Side-chain swaps in a nanobody against hydroxyacylglutathione hydrolase

The surface this nanobody covers on a eukaryotic hydroxyacylglutathione hydrolase is built from loops and helices. The loops present aromatic rings, amides and acids, while the helices are rich in lysine and arginine. Every structure and effect described here is a computed prediction, untested by experiment.

Target sequence: MEAVVVPLLSDNYGYLLVDKATREAAAIDPVEPKKVLAAAEENNADIKYVLTTHSHWDHAGGNAEFKRLRPSVTIFGGRGDGADAVDQEVWDDDSLDIGSIKVSVLATPCHTPGHVCYYATAGDDRAVFTGDTLFIGGCGNFNQGTPQMMYDALYTKLGRLPDDTRVYVGHEYTVKNLTFARVVEPDNRAVQEKLAWAEEQRQAGQYTVPSTIGEEKAFNPFMRCHETPVHAYCGTADAVTALATVRERKTAWGRVK

Starting nanobody: QVQLQESGGGLVQAGGSLRLSCTTSGFDFSRYSMSWFRQAPGEEREFVGAINFDEGDIDYADSVKGRFTISRDNAKNTFYLQMNSLKTEDTAVYYCAARLGYSEFLYDPDEYDYWGQGTQVTVSS

Computed backbone of the complex, before any changes:
Amino acid sequence: MEAVVVPLLSDNYGYLLVDKATREAAAIDPVEPKKVLAAAEENNADIKYVLTTHSHWDHAGGNAEFKRLRPSVTIFGGRGDGADAVDQEVWDDDSLDIGSIKVSVLATPCHTPGHVCYYATAGDDRAVFTGDTLFIGGCGNFNQGTPQMMYDALYTKLGRLPDDTRVYVGHEYTVKNLTFARVVEPDNRAVQEKLAWAEEQRQAGQYTVPSTIGEEKAFNPFMRCHETPVHAYCGTADAVTALATVRERKTAWGRVK
Amino acid sequence: QVQLQESGGGLVQAGGSLRLSCTTSGFDFSRYSMSWFRQAPGEEREFVGAINFDEGDIDYADSVKGRFTISRDNAKNTFYLQMNSLKTEDTAVYYCAARLGYSEFLYDPDEYDYWGQGTQVTVSS
């Protein structure tokens, strides 16, 4: 299977998930439909589905226009999330096929009540599209959820995926996220190396997607709330409390000029 | 053509109040996150406060928290800064800025697509 990265808006990522044999495809979070359709034409991708991660406008806001431009597509979105123009609601363990690609839905409610991630496999090839639940070196805010809900999303759903699963996130936040990760764990070489790499990528105008689940466990402080250095930073050994503390301190750290 | 115009600046005594307005045109205001920054002579541009387009995330710099209030009026395409209990260190040129969509990093000036030209606020002792 092939994942085509489509930069949208200021820092969003949409994607085309393409079956190599049939060229059947899904568009993930196509907020600028014409831009996504142009990318599909360039890549000989036959878009059959739209996969919506969550209801926020910068992800779902292009769905109605996408349907007008391509009336035959089926638009999926998470149960009860209220994403625009959704034809079929999905939830945990639901599935669909894109040619030979098997897509499993992971319910990850927190950032929005109906947030879902899409886990795609073709043979030994694995990818997950995480929207705003997991970022490279970070996670989405959870003002509309709880630390327990984000813990469940990051550890019980995403963290149980195979370590070689490629992670395709919703925003280009990697340099900013890892800059804070270095504050949480200044001696973590995986953080230092990934940040240096991400800085080089961004200076060259290149994307930082994808990462892997295994990499995120090595440098993402939100995926490391069981680790002693994160406990020391947070002043607690409780992983859910540590997750909440990391979120709070990241926000406070960002406000300092 | 996108335009952001700040107004309401001026001279005010310490302890006083002032309200700034940022009138916008040329884009769908309801889809933009908005921020105030300020810059004193010889200093870097400093974050004052921001509001995401969904109005759910409002953030303030620690130096102004409790004294300044941000609001927006989507019907008038206008963004406001209410400044109370003004101090001489609040003297600066105040800028509004706009970016399309949500951001976790609204305190960063590199996040913004459009900037106003600024309005001077001078706080006398």
């Amino acid at each position: 299977m092939e994942a085509v990265v489509v930069p949208l808006l200021s820092d969003n990522y949409g994607y085309l998930l393409v079956d190599k044999a049939t060229r059947e495809a899904a568009a993930i979070d196509p907020v600028e439909p014409k831009k996504v359709l142009a990318a599909a034409e360039e890549n000989n991708a036959d878009i059959k589905y739209v996969l919506t991660t969550h209801s926020h406008w910068d992800h779902a806001g292009g769905n109605a226009e996408f349907k007008r431009l391509r009336p035959s597509v089926t638009i999926f979105g998470g149960r009860g999330d209220g994403a625009d123009a959704v034809d079929q609601e999905v939830w945990d363990d639901d599935s669909l096929d894109i040619g030979s690609i098997k897509v499993s839905v992971l319910a990850t409610p927190c950032h929005t009540p109906g947030h879902v991630c899409y886990y795609a496999t073709a043979g030994d090839d694995r990818a997950v599209f995480t929207g705003d639940t997991l970022f490279i070196g970070g996670c989405g805010n959870f003002n509309q959820g709880t630390p327990q809900m984000m813990y469940d999303a990051l550890y019980t759903k995403l963290g149980r995926l195979p370590d070689d699963t490629r992670v395709y996130v919703g925003h280009e936040y990697t340099v900013k996220n890892l800059t804070f990760a270095r504050v949480v764990e200044p001696d973590n070489r995986a953080v230092q190396e990934k940040l240096a790499w991400a800085e080089e990528q961004r200076q060259a105008g290149q994307y930082t997607v994808p990462s892997t689940i295994g990499e995120e466990k090595a440098f993402n402080p939100f995926m490391r709330c069981h680790e002693t250095p994160v406990h020391a930073y947070c002043g607690t050994a409780d992983a859910v409390t540590a997750l909440a503390t990391v979120r709070e301190r990241k926000t406070a750290w960002g406000r300092v000029k | 053509q996108v335009q952001l115009q700040e107004s309401g600046g001026g001279l005010v005594q310490a302890g006083g109040s002032l309200r700034l307005s940022c009138t916008t045109s040329g884009f769908d205001f309801s889809r933009y996150s908005m921020s105030w920054f300020r810059q004193a002579p010889g200093e870097e541009r400093e974050f004052v406060g921001a509001i995401n387009f969904d109005e759910g995330d409002i953030d303030y710099a620690d130096s102004v928290k409790g004294r300044f209030t941000i609001s927006r009026d989507n019907a008038k395409n206008t963004f406001y800064l209410q400044m109370n209990s003004l101090k001489t260190e609040d003297t600066a040129v105040y800028y509004c800025a706009a970016r399309l969509g949500y951001s976790e990093f609204l305190y960063d000036p590199d996040e913004y697509d459009y900037w106003g030209q600024g309005t001077q606020v001078t706080v006398s002792s």

Numbering runs sequentially along each chain, rather than by an antibody scheme. At the start, the binder's CDR1 and CDR2 meet the target's W57, CDR2 also reaches target N143 and R255, and CDR3 spans loops and helices. Each candidate is made from the running best, initially this starting design.

Against the running best, E55G with R99S is predicted to leave binding about unchanged. Binder position 55 has no stable contact either way. Serine at 99 gives up the salt bridge to target D11, while binder F53 and Y102 gain packing against target histidines, which may compensate. Neither swap is kept.

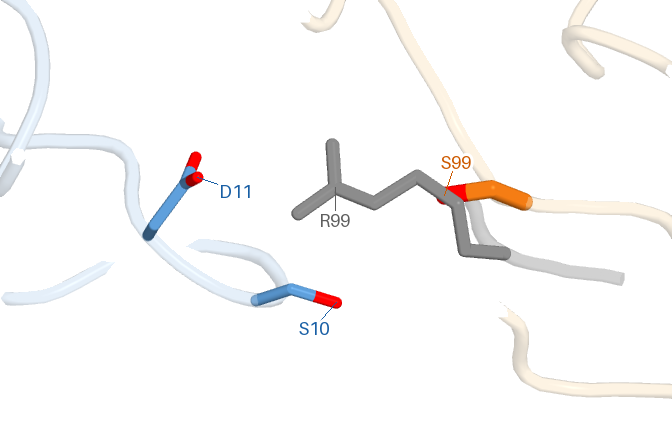
R99S near target S10 and D11, with the old side chain gray, the new one orange and target residues blue. Throughout, dashed lines are the polar contacts of just the one model drawn; the text follows the consensus of the predictions, so the two can differ.

D59Y with Y102S makes the nanobody bind about as well as before in the model. Binder position 59 loses its salt bridge to target R255 and now only grazes it. At binder position 102, a hydrogen bond to target N141 gives way to one with target D58, and binder F105 gains packing on target K250. Gains and losses may balance, and the starting design stays.

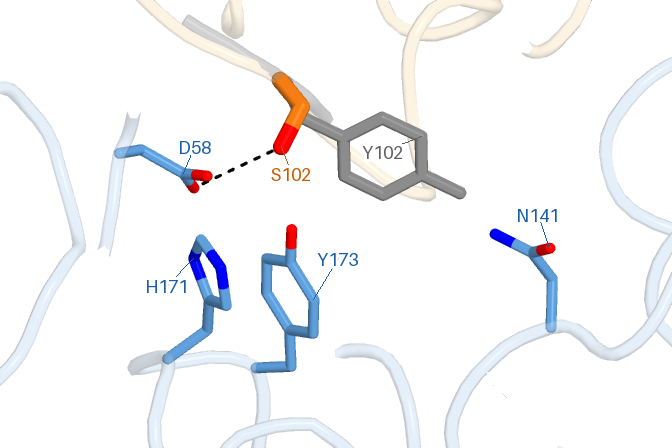
Y102S with target D58, N141, H171 and Y173.

If the binder takes R31H, G56I and D57S, its complex is expected to form more readily. Binder H31 still rests on target W57 and adds a hydrogen bond to it. Isoleucine at 56 supplies a side chain where glycine has none, and it lies against target Q144. Serine at 57 loses the aspartate's hydrogen bond to target N143. Elsewhere, binder D62 pairs with target R255, and binder L100 leaves target L9. The new contacts plausibly outweigh the losses, though no single swap can be credited. This becomes the running best.

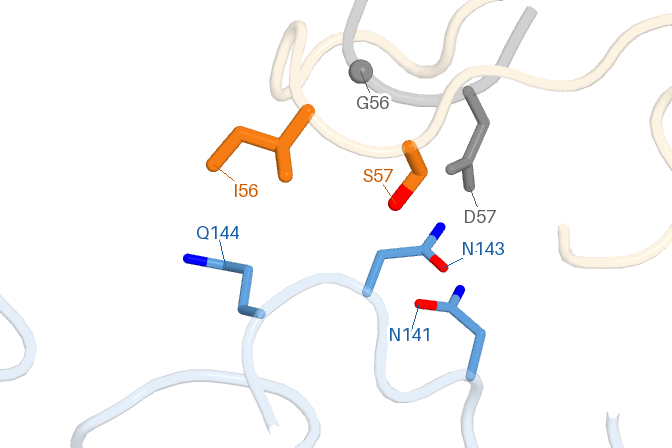
D57S and G56I with target N141, N143 and Q144.

As far as predicted binding goes, E55G with L100E is beneficial. Binder position 55 again makes no lasting contact. Glutamate at 100 lies against both L9 and W57 of the target, where leucine in the running best reaches only W57; even a charged side chain has methylene groups to pack with. Binder Y102 also gains a backbone hydrogen bond to target D58. These contacts may help, as may glycine's flexibility, and both swaps carry forward.

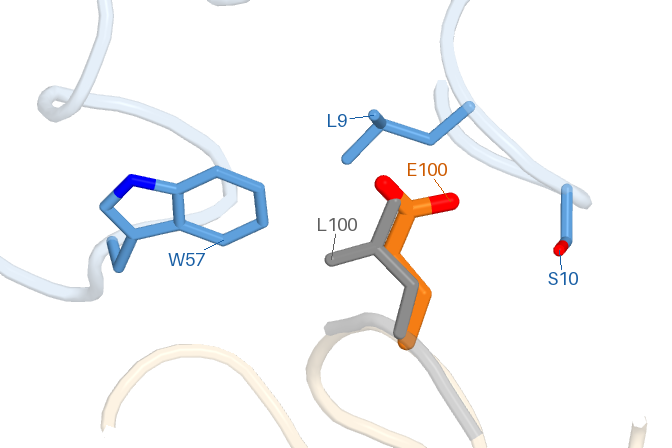
L100E with target L9, S10 and W57.

The variant with D59T and Y107W loses predicted affinity. Threonine at binder position 59 still touches target R255 but cannot form the salt bridge. Tryptophan at 107 keeps target G254 and trades R255 for W253, and binder F47 also parts from R255. Since an earlier candidate gives up the same salt bridge at no net cost, the wider loss of contact around this arginine is the likelier cause. Both swaps are dropped.

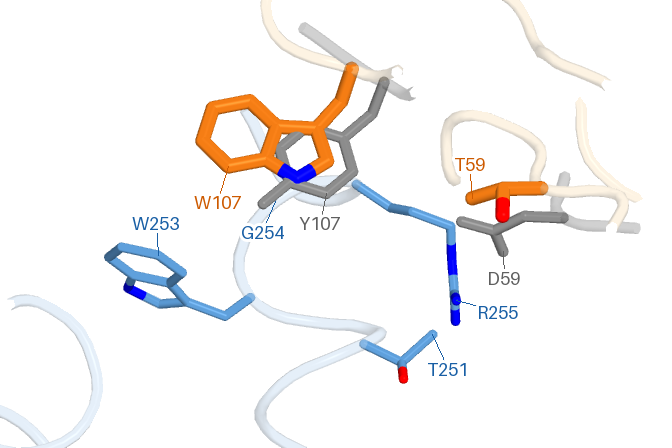
Y107W and D59T with target T251, W253, G254 and R255.

F53S with E104Q amounts to a predicted improvement. Serine at binder position 53 abandons the phenylalanine's packing on target H56, W57 and D58. Glutamine at 104 holds target Y173 as glutamate does, replaces salt bridges to target R247 and K250 with hydrogen bonds, and adds one to the backbone of target C139. An amide can donate as well as accept hydrogen bonds, which may suit this site, although the swap is not tested alone. Binder R99 gains a hydrogen bond to target S10, while binder Y102 loses its bond to target D58. Both swaps join the running best.

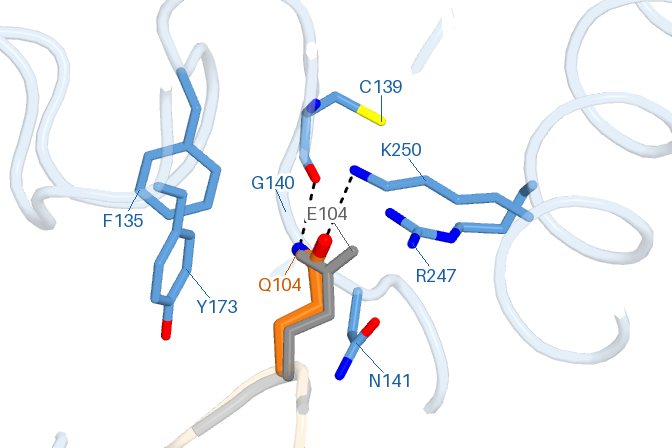
E104Q with target C139, Y173, R247 and K250.

R99Q with S103R is predicted to leave a poorer binder than the running best. Glutamine at binder position 99 loses both target S10 and D11. Arginine at 103, replacing a serine that only skims the surface, forms salt bridges to target D11 and D58 and hydrogen bonds to N12 and H171. Yet binder Q104 loses its bond to target R247. Fitting in the long side chain may cost more than its new contacts return, and neither swap is kept.

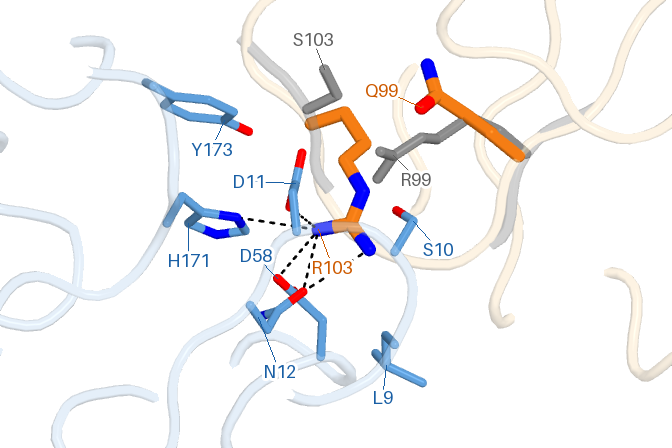
S103R and R99Q with target S10, D11, N12, D58 and H171.

Together, D54H, S57N and S103P make the nanobody bind far worse in the model. In the running best, binder S57 hydrogen-bonds to target N143, while binder D54 and S103 make only glancing contact. The candidate cannot be placed reliably on the target, so there are no new contacts to interpret. Proline restricts the backbone and might distort CDR3, but that is conjecture. The running best stands.

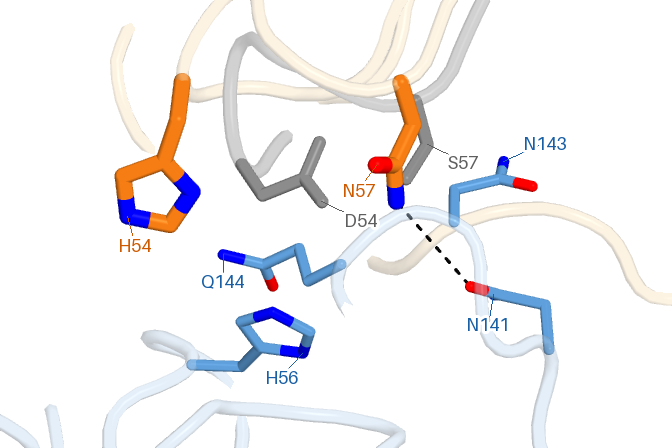
S57N and D54H with target H56, N141, N143 and Q144.

If the binder takes Y102W and S103I, its complex is expected to form far less readily. Tryptophan at binder position 102 still lies against target H56 and H111 but lacks the hydrogen bond to N141, and isoleucine at 103 merely brushes target Y173. Binder F47, R99 and Q104 also lose their links to target R255, S10 and R247, respectively. The added bulk may unsettle the fit across the interface. Both swaps are discarded.

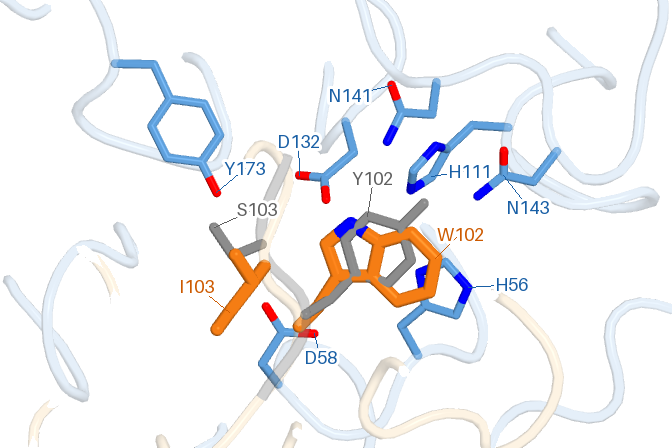
Y102W and S103I with target H56, H111, N141 and Y173.

For predicted binding, the combination of D54T, Y107Q and D108N is strongly detrimental. Beforehand, binder Y107 rests on target G254 and R255, binder D108 pairs with target K176, and binder D54 hardly makes contact. Afterwards, no dependable arrangement of the complex emerges. Removing a ring and a charge together may undo the hold on the helices, though the blame cannot be apportioned. None of these swaps carries forward.

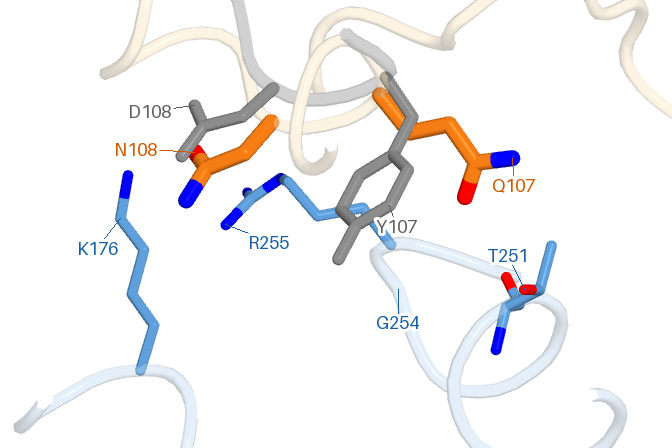
Y107Q and D108N with target K176, T251, G254 and R255.

The variant with Y102F and F105W loses a great deal of predicted affinity. Phenylalanine at binder position 102 sits against target H56, H111 and N141, but has no hydroxyl and loses the hydrogen bond to N141. Tryptophan at 105 keeps the same target neighbours, Y173, K176 and K250. Binder Q104 gains target G140 and N141 but loses R247, and binder F47 and R99 again let go of target R255 and S10. The missing hydroxyl may matter, or the larger ring may shift the loop. The running best is retained.

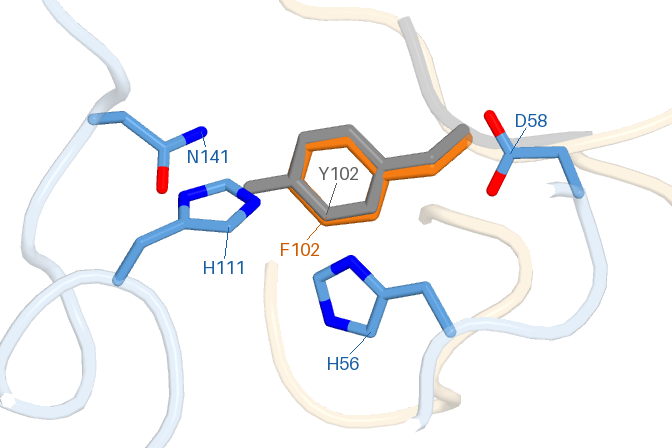
Y102F with target H56, D58, H111 and N141.

Y102Q with D108T is a large predicted setback. Glutamine at binder position 102 leaves target H56, H111 and N141, and threonine at 108 gives up the salt bridge to target K176. Binder S103 gains a backbone hydrogen bond to target N141, but binder Q104 loses its bonds to target Y173, R247 and K250. This suggests that the CDR3 contacts depend on one another. Neither swap is adopted.

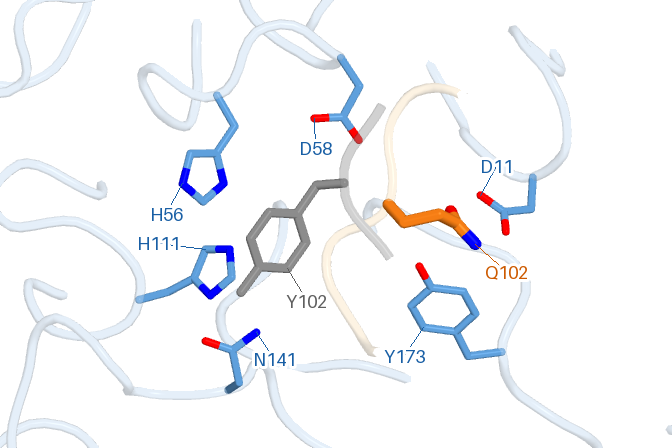
Y102Q with target D11, H56, H111, N141 and Y173.

Against the running best, H31R, R99K and Q104E are predicted to weaken binding. Arginine at binder position 31 stays on target W57 without the hydrogen bond. Lysine at 99 keeps target S10 but loses the salt bridge to D11, despite its positive charge. Glutamate at 104 restores salt bridges to target R247 and K250 and forfeits the bond to the C139 backbone. Each swap removes a polar contact, so any may contribute, and all are set aside.

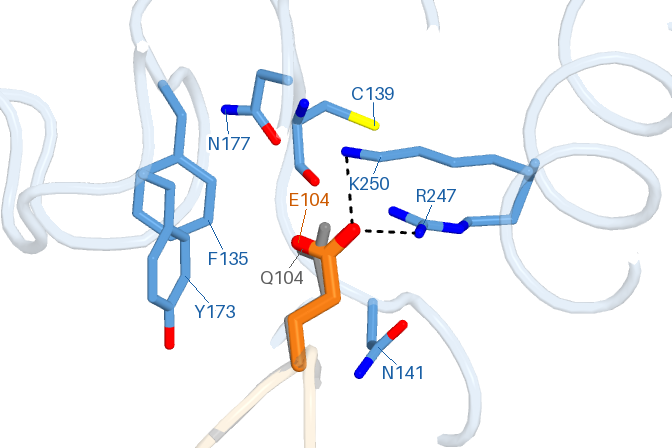
Q104E with target C139, Y173, R247 and K250.

H31N with F105I makes the nanobody bind much worse in the model. Asparagine at binder position 31 no longer holds target W57. Isoleucine at 105 loses the phenylalanine's seat on target Y173, K176 and K250 and only grazes R255. The whole nanobody sits differently, which suggests that one or both rings help to orient it. These swaps are rejected.

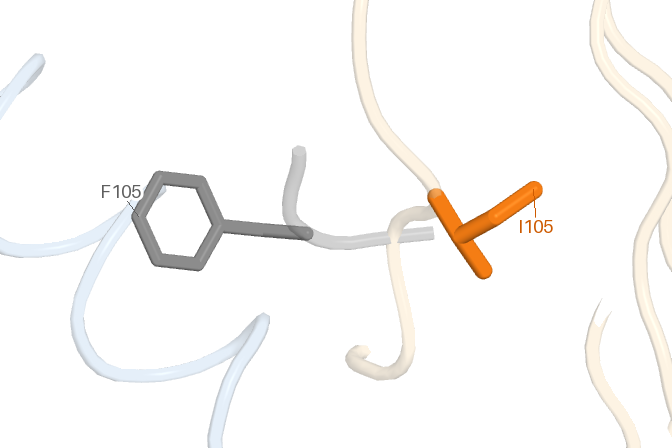
F105I, with the previous binder superimposed on the new pose and no target residue near enough to draw.

The overall best carries R31H, F53S, E55G, G56I, D57S, L100E and E104Q. It is predicted to bind far better than the starting nanobody, and its interface is modelled with confidence.

Final nanobody: QVQLQESGGGLVQAGGSLRLSCTTSGFDFSHYSMSWFRQAPGEEREFVGAINSDGISIDYADSVKGRFTISRDNAKNTFYLQMNSLKTEDTAVYYCAAREGYSQFLYDPDEYDYWGQGTQVTVSS

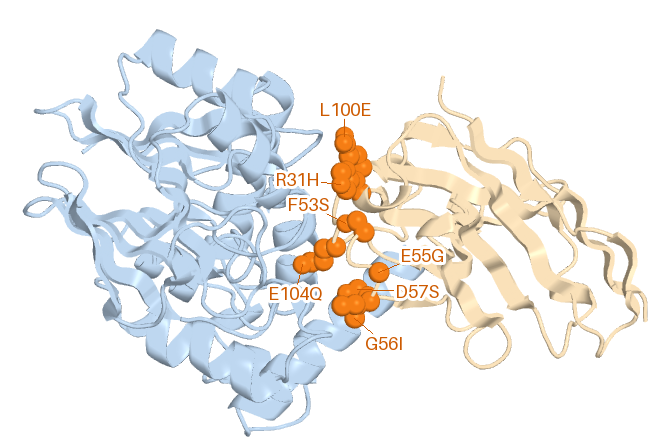
The whole final complex, with the target pale blue, the binder pale orange and side chains that differ from the start as orange spheres.

The predictions favor a binder whose CDR3 combines fitted rings with well-placed polar groups, although every preference is inferred from grouped swaps. Binder Y102 lies on target H56 and H111 and bonds to N141. A neutral amide at binder position 104 links the target's C139 backbone, R247 and K250, while binder F105 covers target Y173, K176 and K250. Binder R99 serves target S10 and D11, and acids at binder positions 108 and 111 pair with target K176.

Around that core, the predictions favor binder H31 and E100 against target W57, a hydrophobic side chain at binder position 56 against target Q144, and binder rings and acids (F47, Y107, D59 and D62) around target R255. Small residues suffice at binder positions 53 and 55. The combinations to avoid put bulk or proline at binder position 103, resize the ring at 105, remove the charge at 108 or strip several contacts from target R255. Replacing binder Y102 is also risky: only the candidate with serine, which finds another hydrogen bond, holds its predicted affinity.